The target was a Clp R domain-containing protein from Kitasatospora, possibly a single domain of it, with the sequence: MTEHTLAPTDGPDALDDLLDAARAGTVERGHNEVATGHLLLALHGQVPGVAPGALAEAVGRSLAAHTWSRFPVPAGEFPPLSRYAGEVHQRLADGGPGPLAARLPPAVLECEPSGPGRLALHALGLTTRRAHRELVSAAAGRVSAPAGRRAGARRGRSRPAW

The starting binder was an antibody Fv with the sequence: VH: QVQLQESGPGLVKPSQTLSLTCTVSAYSITGIIYFNWIRQHPGKGLEWIGYISNDGDTNYNPSLKSRVTISRDTSKNQFSLKLSSVTAADTAVYYCARKRENSGFRSWGQGTTLTVSS VL: DIQMTQSPSSLSASVGDRVTITCRASQNIYSRVAWYQQKPGKVPKPLIYSANLRSSGVPSRFSGSGSGTDFTLTISSLQPEDVATYFCHQYNSDSYTFGAGTKLELK

This is the structural model for those sequences.
């Protein structure tokens, strides 16, 4: 039996997998809503043109500065998506060319006028224009990520389907 | 892409055991995945039969539990349904489907028709 | 088991109409509901999960709402290709259950 590992952001389940990872990261951090920063972290360092450690650090700082709702998550519920995380999710659900990891940053920058995802991406020098260039390159199948970059040590490391 | 494909005999006689297999294409997994059997009687709605998870946990529809066994063969990327003591009431289209804990059934097989007939 | 009561069982609507379909759970299922579309002779297709999140590739005219026990699927402007049977599904418990379905037809 031959096993194939797909990137977390590829395949028919990619958007659901992204959201599940973002929700888990939100719960782990004790946050009461899924923000755009949690969506970016759920890519596990697969943002084109950005070093994985730098992304995690920038998002960590932006989430630490974020003003959270004062209402706790109701018992038995998962944290709801913030308004802009919801808009980003729906933009991604509409589809488009390129892998989800390349589509997420432009969606964040276009949907969120101010907030943790935009702040983190801007701190890394990823403007809307640059994010679109990375998306076009990724949609054409060109690789632009620096050599040697690896996903961080995350609990969700891949295993075969069985 | 994750793909599921049912296979089975098409026709089974009353009182026999129905045996179906679902072959799952390999892909990267984080977390728990639930592999399910669901059936649809002619002209009717959907009935969940049971699941087996990628870590081996099972659960069955209480109305079928006494007749159902779901198992897996990880070396073949397969999971299987056995439904014993079948009658004409078990005639249906049988689907395999997979879900994560926090979503619905994302991927479905194309279904296989099972007829129970003398 | 958690009962999912779906209504109406069938409806007819014209292209462009706003269509609503409801499910009521027999107990609190929080937001753990999904919706599926099944066209004649086809397998069910996921539409909505977590009550209000569209699955990938689902047109924006589909939306979901509700929490607790009362849930709604809405088609904001019906299209001819939306003729199908729609099912809700709860996954709050390990014993999954579906609504009986709503058959949607064009007038």
């Amino acid at each position: 039996m031959t096993e194939h590992t797909l990137a977390p952001t590829d395949g028919p389940d990619a958007l659901d997998d992204l959201l599940d990872a973002a929700r888990a990261g939100t719960v782990e951090r004790g946050h009461n809503e899924v923000a755009t920063g949690h969506l970016l972290l759920a890519l596990h360092g697969q943002v084109p043109g950005v070093a994985p450690g730098a992304l995690a650090e920038a998002v960590g700082r932006s989430l630490a500065a974020h003003t959270w709702s004062r209402f706790p998550v109701p018992a038995g519920e998962f944290p709801p998506l913030s308004r802009y995380a919801g808009e980003v999710h729906q933009r991604l659900a509409d589809g488009g060319p390129g892998p989800l990891a390349a589509r997420l940053p432009p969606a964040v920058l276009e949907c969120e006028p101010s907030g943790p995802g935009r702040l983190a991406l801007h701190a890394l020098g990823l403007t809307t224009r640059r994010a679109h260039r990375e998306l076009v390159s990724a949609a054409a199948g060109r690789v632009s990520a620096p050599a040697g970059r690896r996903a961080g040590a995350r609990r969700g490391r891949s295993r075969p389907a069985w | 892409q994750v793909q599921l494909q049912e296979s089975g005999p098409g026709l089974v006689k009353p009182s026999q055991t129905l045996s179906l297999t679902c072959t799952v294409s390999a892909y990267s997994i984080t977390g728990i995945i639930y592999f399910n059997w669901i059936r649809q009687h002619p002209g009717k709605g959907l009935e969940w039969i049971g699941y087996i998870s990628n870590d081996g946990d099972t659960n069955y529809n209480p109305s079928l539990k006494s007749r159902v066994t779901i198992s897996r063969d990880t070396s073949k990327n397969q999971f299987s349904l056995k439904l014993s003591s079948v009658t004409a009431a078990d005639t249906a289209v049988y689907y395999c489907a997979r879900k994560r804990e926090n979503s619905g059934f994302r991927s479905w097989g194309q279904g296989t028709t099972l007829t129970v007939s003398s | 088991d958690i009962q999912m009561t779906q209504s109406p069982s069938s409806l007819s609507a014209s292209v462009g109409d706003r269509v609503t379909i409801t499910c009521r759970a027999s107990q609190n299922i929080y937001s753990r509901v999904a919706w599926y579309q099944q066209k004649p002779g086809k397998v069910p297709k996921p539409l909505i999960y977590s009550a209000n999140l569209r699955s990938s590739g689902v047109p924006s005219r589909f939306s979901g709402s509700g929490s607790g026990t009362d849930f709604t699927l809405t088609i904001s402007s019906l299209q001819p290709e939306d003729v199908a049977t729609y099912f809700c599904h709860q996954y709050n418990s390990d014993s999954y259950t579906f609504g009986a379905g709503t058959k949607l037809e064009l007038k």

Residues are numbered sequentially along each chain, not by an antibody scheme. Binder residues are labelled heavy or light, and all others belong to the target. The site centred on a helix bearing the acidic Asp13, Asp16, Asp17 and Asp20, followed by Arg23, Ala24 and Val27. It also took in a loop from Pro74 to Phe78, a helical stretch from His89 to Asp94, and the tail ending at Trp162. All structures and outcomes were computed, and none was measured in an assay. Each variant was compared with its parent sequence, the best design up to that point.

The first variant changed heavy Ser53 to Asp in CDR-H2, where the serine had only grazed Trp162. Predicted affinity stood about level with that of the parent sequence, which was retained. The binder shifted and the aspartate found no lasting partner, suggesting that this position contributed little.

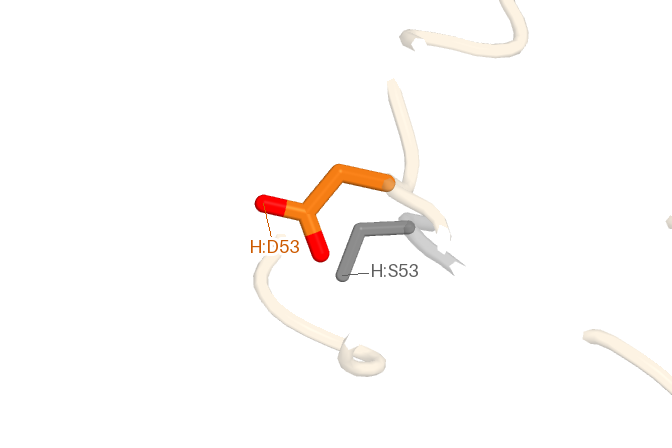
Heavy Ser53 to Asp, with no target residue near enough to draw; close-ups show old side chains in gray, new ones in orange and target residues in blue. Dashes in these pictures mark polar contacts in a single prediction; the description keeps to bonds found in a majority of the models.

Light Arg32 to Asn replaced a CDR-L1 residue that hydrogen-bonded to the Gly76 backbone and lay against Phe78. The predicted affinity conferred by this mutation trailed that of the parent sequence, and it was discarded. The variant could not be placed reliably on the target, so its contacts were unknown, although asparagine may have been too small to cover Phe78.

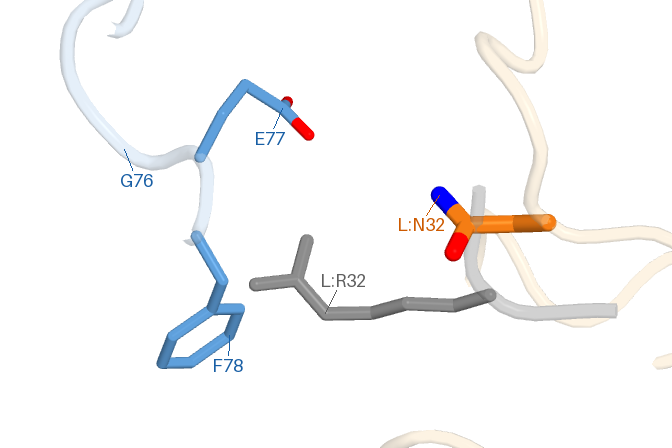
Light Arg32 to Asn, beside target Gly76, Glu77 and Phe78.

Heavy Ile29 to Trp was combined with heavy Arg100 to Gln. The isoleucine had rested on Ala161, and the arginine had formed a salt bridge with Asp17. Computed binding was essentially unaltered, and neither mutation was kept. In a shifted pose, the tryptophan met Asp20 and the glutamine hydrogen-bonded to Asp17 and Asp20, while light Tyr49 lost its bond to His89. These gains and losses may have roughly cancelled.

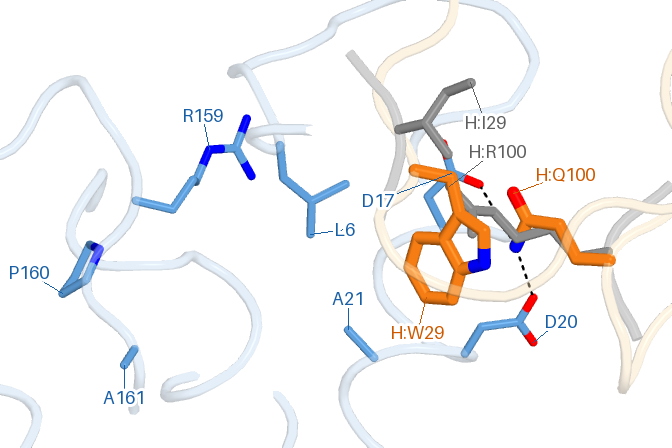
Heavy Ile29 to Trp and heavy Arg100 to Gln, with target Asp17, Asp20 and Ala161.

Heavy Asn102 to Phe altered a CDR-H3 residue whose only partner had been Phe78. The prediction was an improvement in affinity, and this variant became the parent sequence. The phenylalanine packed against Asp20, Arg23 and Ala24 as well as Phe78. Its backbone and that of heavy Glu101 hydrogen-bonded to Asp20, and heavy Arg98 gained a salt bridge with Asp17. The large nonpolar ring probably filled the space between helix and loop, steadying the neighbouring polar contacts.

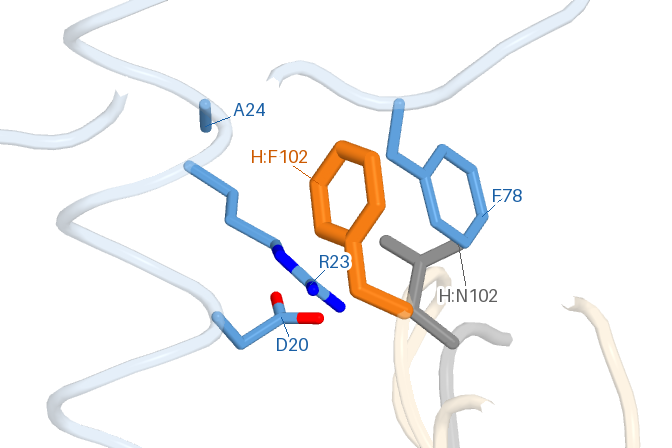
Heavy Asn102 to Phe, among target Asp20, Arg23, Ala24 and Phe78.

The next variant carried heavy Thr30 to Gly and heavy Arg106 to Gly. The threonine had brushed His44, whereas the arginine had formed salt bridges with Asp13 and Asp16 and bonded to the Pro12 backbone. This binder was predicted to hold the target more tightly, and both mutations were carried forward. Heavy Gly30 had no stable contact, and heavy Gly106 scarcely reached the two aspartates. The contacts did not explain the gain, though glycine may have let either loop adopt a more comfortable conformation.

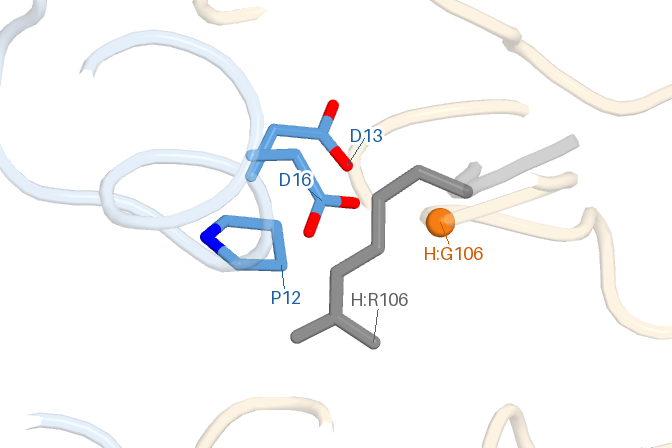
Heavy Arg106 to Gly, near target Pro12, Asp13 and Asp16.

Heavy Gly104 to Arg was paired with light Arg32 to His. The glycine had lacked a steady partner, and the light-chain arginine still engaged Gly76 and Phe78. The predicted outcome was a gain of affinity, and both mutations entered the parent sequence. As the pose adjusted, heavy Arg104 formed a salt bridge with Asp16, while light His32 lay against Glu77 and Phe78 and bonded to the Phe78 backbone. Heavy Phe102 reached Val27 and heavy Ser103 bonded to Asp16, although heavy Arg100 lost a salt bridge with Asp20. Charge pairing on the helix, the fit of a ring against the loop, or both could have been responsible.

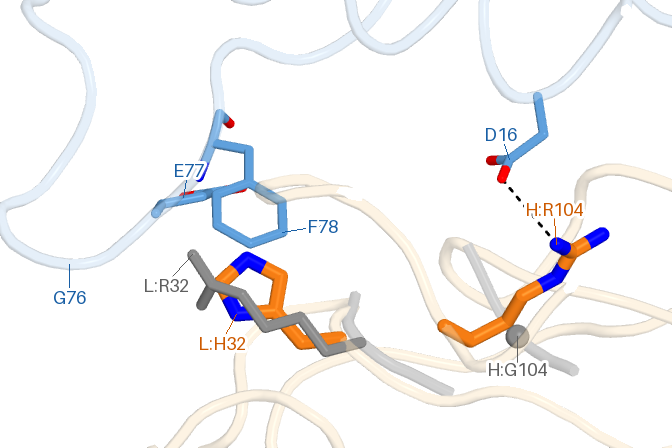
Heavy Gly104 to Arg and light Arg32 to His, with target Asp16, Gly76, Glu77 and Phe78.

Heavy Ala26 to Pro changed a CDR-H1 position with no persistent target contact. Predicted affinity stood far below that of the parent sequence. Proline made no steady contact either, but the binder moved and heavy Arg98 lost its salt bridge with Asp13. Because proline restricts the backbone, it may have reshaped the loop and disturbed the interface indirectly.

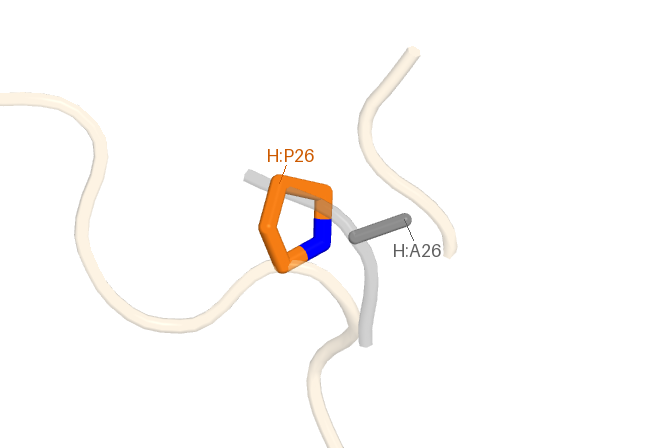
Heavy Ala26 to Pro, with the old binder laid onto the new pose and no target residue near enough to draw.

Light Tyr30 to Glu was made together with light Ser50 to Arg. The tyrosine had covered Gly76 and Glu77 and bonded to the Ala75 backbone, and the serine had hydrogen-bonded to Arg23. The modelled affinity of the pair trailed that of the parent sequence. The glutamate sat close to the like-charged Glu77, the arginine leaned on Phe78, and the shifted CDR-H3 lost its backbone bonds to Asp20. Repulsion at Glu77 was one plausible cause, and replacing a small partner of Arg23 with a bulky cation was another.

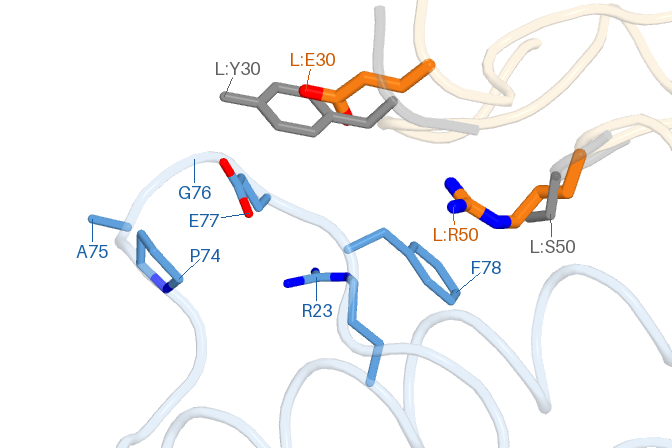
Light Tyr30 to Glu and light Ser50 to Arg, with target Arg23 and Pro74 through Phe78.

Another variant joined heavy Phe102 to Leu with light His32 to Asn. The phenylalanine had spanned Arg23, Ala24, Val27 and Phe78, while the histidine had held Glu77 and Phe78. Much weaker binding was computed. Leucine bonded through its backbone to Arg23 but packed only against Phe78, and asparagine merely skimmed Gly76. Removing both rings probably loosened the grip around Phe78, which light Tyr91 also ceased to touch.

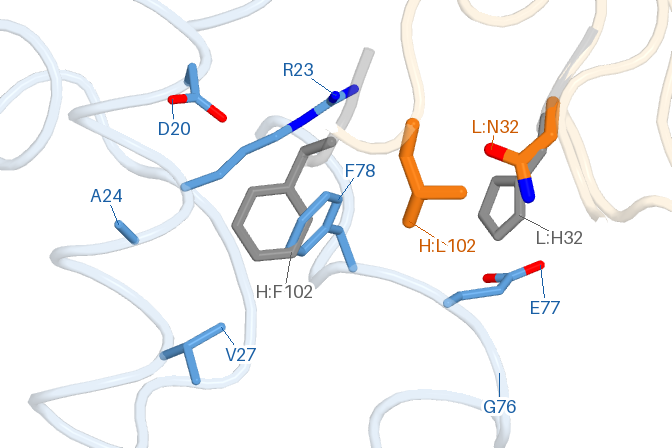
Heavy Phe102 to Leu and light His32 to Asn, with target Arg23, Ala24, Val27, Glu77 and Phe78.

Heavy Phe102 to His exchanged the ring between helix and loop for a smaller, more polar one. The prediction was a steep decline in affinity from the parent sequence. Histidine kept Phe78 and made a backbone bond to Arg23, but the packing on the helix and the backbone bonds to Asp20 disappeared. Aromatic character alone was apparently insufficient for the nonpolar surface of Ala24 and Val27.

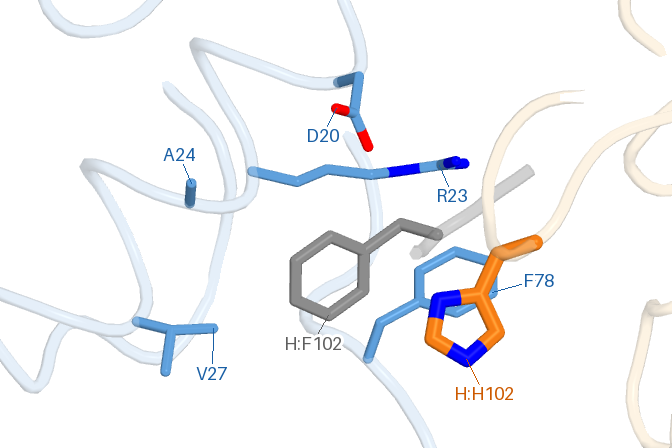
Heavy Phe102 to His, among target Asp20, Arg23, Ala24, Val27 and Phe78.

Heavy Ser28 to Thr accompanied light Arg54 to Gln. The serine had hydrogen-bonded to Asp17, and the arginine had made a salt bridge with Asp94 and a backbone bond to Gln90. This variant was expected to bind far more loosely. The threonine only brushed Gln46, the glutamine had no stable partner, and the binder moved so that CDR-H1 met Leu18 and Ala42 while CDR-H3 lost its backbone bonds to Asp20. Losing the Asp94 anchor may have allowed the movement, but the two mutations were not separated.

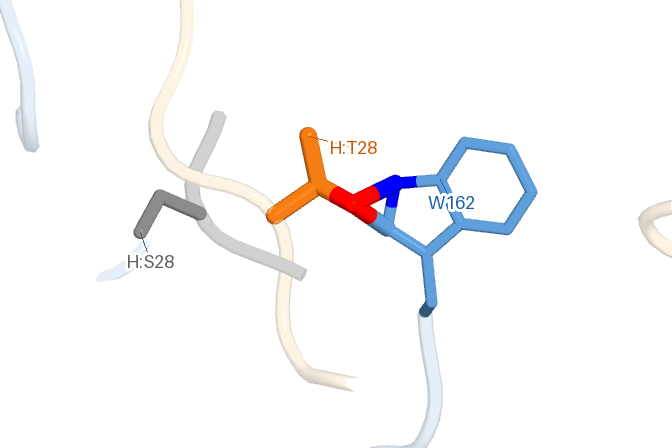
Heavy Ser28 to Thr, with the old binder laid onto the new pose and target Trp162 drawn.

Heavy Phe102 to Leu was next combined with heavy Arg104 to Leu, replacing both the ring that reached Ala24 and Val27 and the charge paired with Asp16. The predicted outcome was a large loss of affinity. Heavy Leu102 retained only Arg23 and Phe78, and heavy Leu104 hardly met Asp16. A hydrocarbon side chain cannot pair with a carboxylate, which may have compounded the reduced packing.

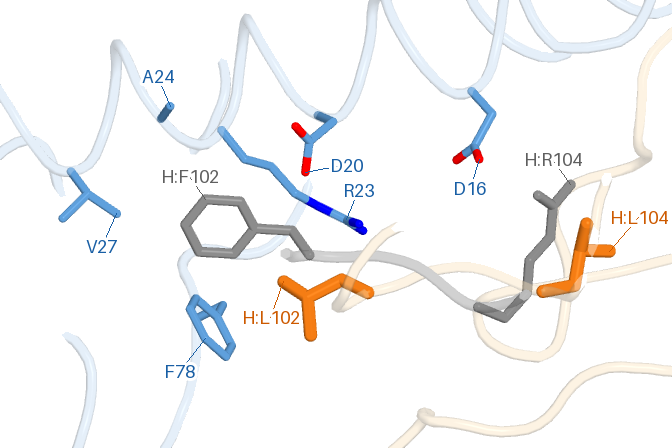
Heavy Phe102 to Leu and heavy Arg104 to Leu, with target Asp16, Asp20, Arg23 and Phe78.

In CDR-H1, heavy Ala26 to Leu was coupled with heavy Ser28 to Ile. The alanine had no regular partner, while the serine bonded to Asp17. Predicted affinity stood roughly level with that of the parent sequence, which remained in place. The leucine lightly touched Ser158, and the isoleucine grazed His4 and Leu6. The serine's hydrogen bond therefore seemed dispensable, and the earlier result with proline more likely reflected backbone geometry than size.

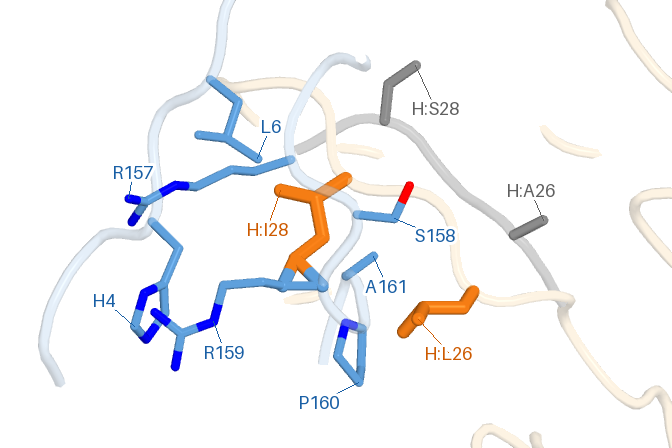
Heavy Ala26 to Leu and heavy Ser28 to Ile, with target His4, Leu6 and Arg157 through Ala161.

Heavy Arg100 to Trp and heavy Ser103 to Arg both altered residues facing the acidic helix. The original arginine had paired with Asp17 and lain against Asp20, and the serine had bonded to Asp16. The computed affinity conferred by these mutations trailed that of the parent sequence by a wide margin. No dependable pose emerged, so crowding by the two bulky replacements remained only a conjecture.

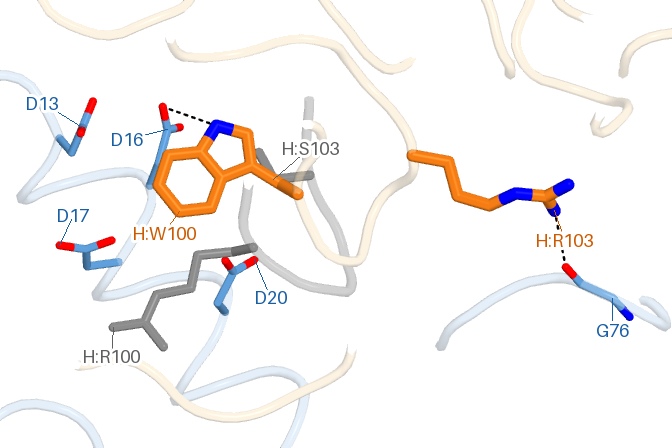
Heavy Arg100 to Trp and heavy Ser103 to Arg, with target Asp13, Asp16, Asp17 and Asp20.

Heavy Arg100 to Gly with heavy Phe102 to Leu changed a salt-bridge partner of Asp17 and the ring linking the helix to Phe78. Computed binding was much weaker. Glycine barely reached Asp20, and leucine touched Asp20, Arg23 and Phe78 but neither Ala24 nor Val27. Light His32 also lost its bond to the Phe78 backbone. The leucine could have accounted for the decline, leaving the glycine's share uncertain.

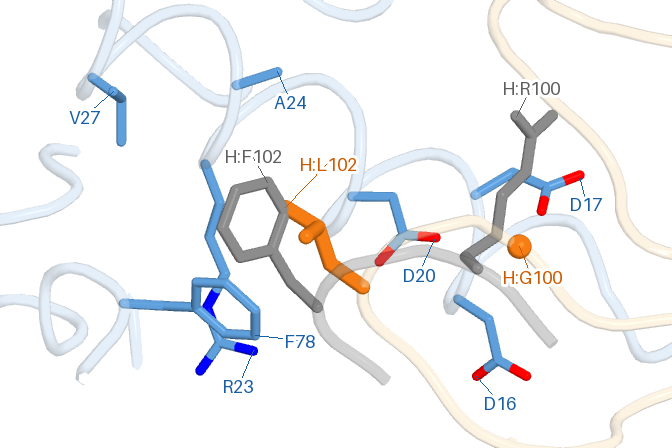
Heavy Arg100 to Gly and heavy Phe102 to Leu, with target Asp17, Asp20, Arg23 and Phe78.

Heavy Phe102 to Leu was also made alone, at the residue contacting Asp20, Arg23, Ala24, Val27 and Phe78. Predicted affinity declined sharply from that of the parent sequence. Leucine kept only Phe78, and in the altered pose heavy Glu101 lost its bond to Asp20 and light His32 released Phe78. This mutation was thus sufficient for a large loss without any of its earlier companions, probably because a shorter, branched side chain could not span helix and loop as the flat ring did.

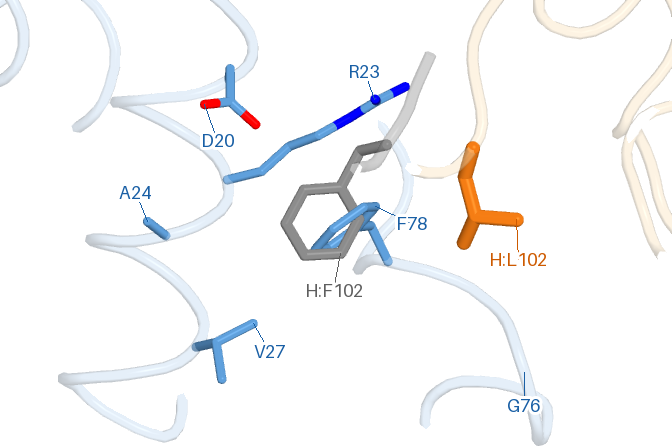
Heavy Phe102 to Leu, among target Asp20, Arg23, Ala24, Val27 and Phe78.

Heavy Tyr27 to Ser was introduced with heavy Ser103 to His. The tyrosine had rested on Pro160 and Ala161, and the original serine had hydrogen-bonded to Asp16. The variant was predicted to bind far more loosely than the parent sequence. Heavy Ser27 only skimmed the tail, while the histidine lay against Asp16 and bonded to Asp20. Heavy Arg100 gained salt bridges in the shifted pose, but heavy Arg98 lost Asp17 and the CDR-H3 backbone bonds to Asp20 broke. Reduced packing on the tail or added bulk against the helix may have been responsible.

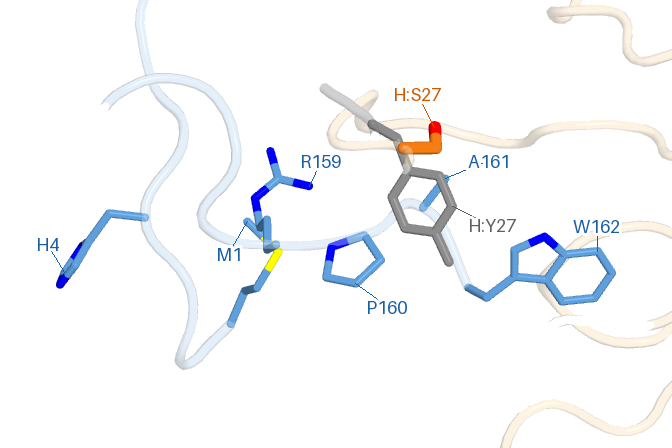
Heavy Tyr27 to Ser, with target Arg159, Pro160, Ala161 and Trp162.

The best design overall was the sixth variant, which carried heavy Thr30 to Gly, heavy Asn102 to Phe, heavy Gly104 to Arg, heavy Arg106 to Gly and light Arg32 to His. Its interface was modelled with confidence, and its predicted binding was far stronger than that of the starting design.

Its sequence was: VH: QVQLQESGPGLVKPSQTLSLTCTVSAYSIGGIIYFNWIRQHPGKGLEWIGYISNDGDTNYNPSLKSRVTISRDTSKNQFSLKLSSVTAADTAVYYCARKREFSRFGSWGQGTTLTVSS VL: DIQMTQSPSSLSASVGDRVTITCRASQNIYSHVAWYQQKPGKVPKPLIYSANLRSSGVPSRFSGSGSGTDFTLTISSLQPEDVATYFCHQYNSDSYTFGAGTKLELK

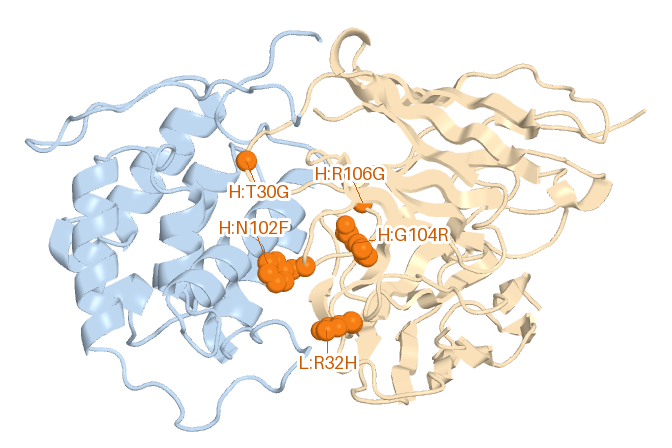
The whole final complex, with the target in pale blue, the binder in pale orange and side chains that differ from the start as orange spheres.

Taken together, the predictions favored a binder whose CDR-H3 bridged the acidic helix and the Phe78 loop. The clearest preference was for phenylalanine at heavy position 102, where it covered Arg23, Ala24, Val27 and Phe78 while its backbone and that of heavy Glu101 bonded to Asp20. Asparagine, leucine and histidine all fared worse. Around it, the favored design set heavy Arg98, Arg100 and Arg104 against Asp13, Asp16 and Asp17, with a small hydrogen-bonding serine at heavy position 103. Positive charge was not beneficial everywhere, since heavy Arg106 gave way to glycine in an improved variant, and glutamine was tolerated at heavy position 100 in an early pair.

On the light chain, where the evidence came mostly from paired mutations, the predictions favored the rings of light Tyr30 and light His32 against the target loop, a small polar light Ser50 beside Arg23, and light Arg54 opposite Asp94. They disfavored proline at heavy position 26 and asparagine at light position 32. With less certainty, they also argued against an acidic side chain beside Glu77 and against bulky residues at heavy position 103.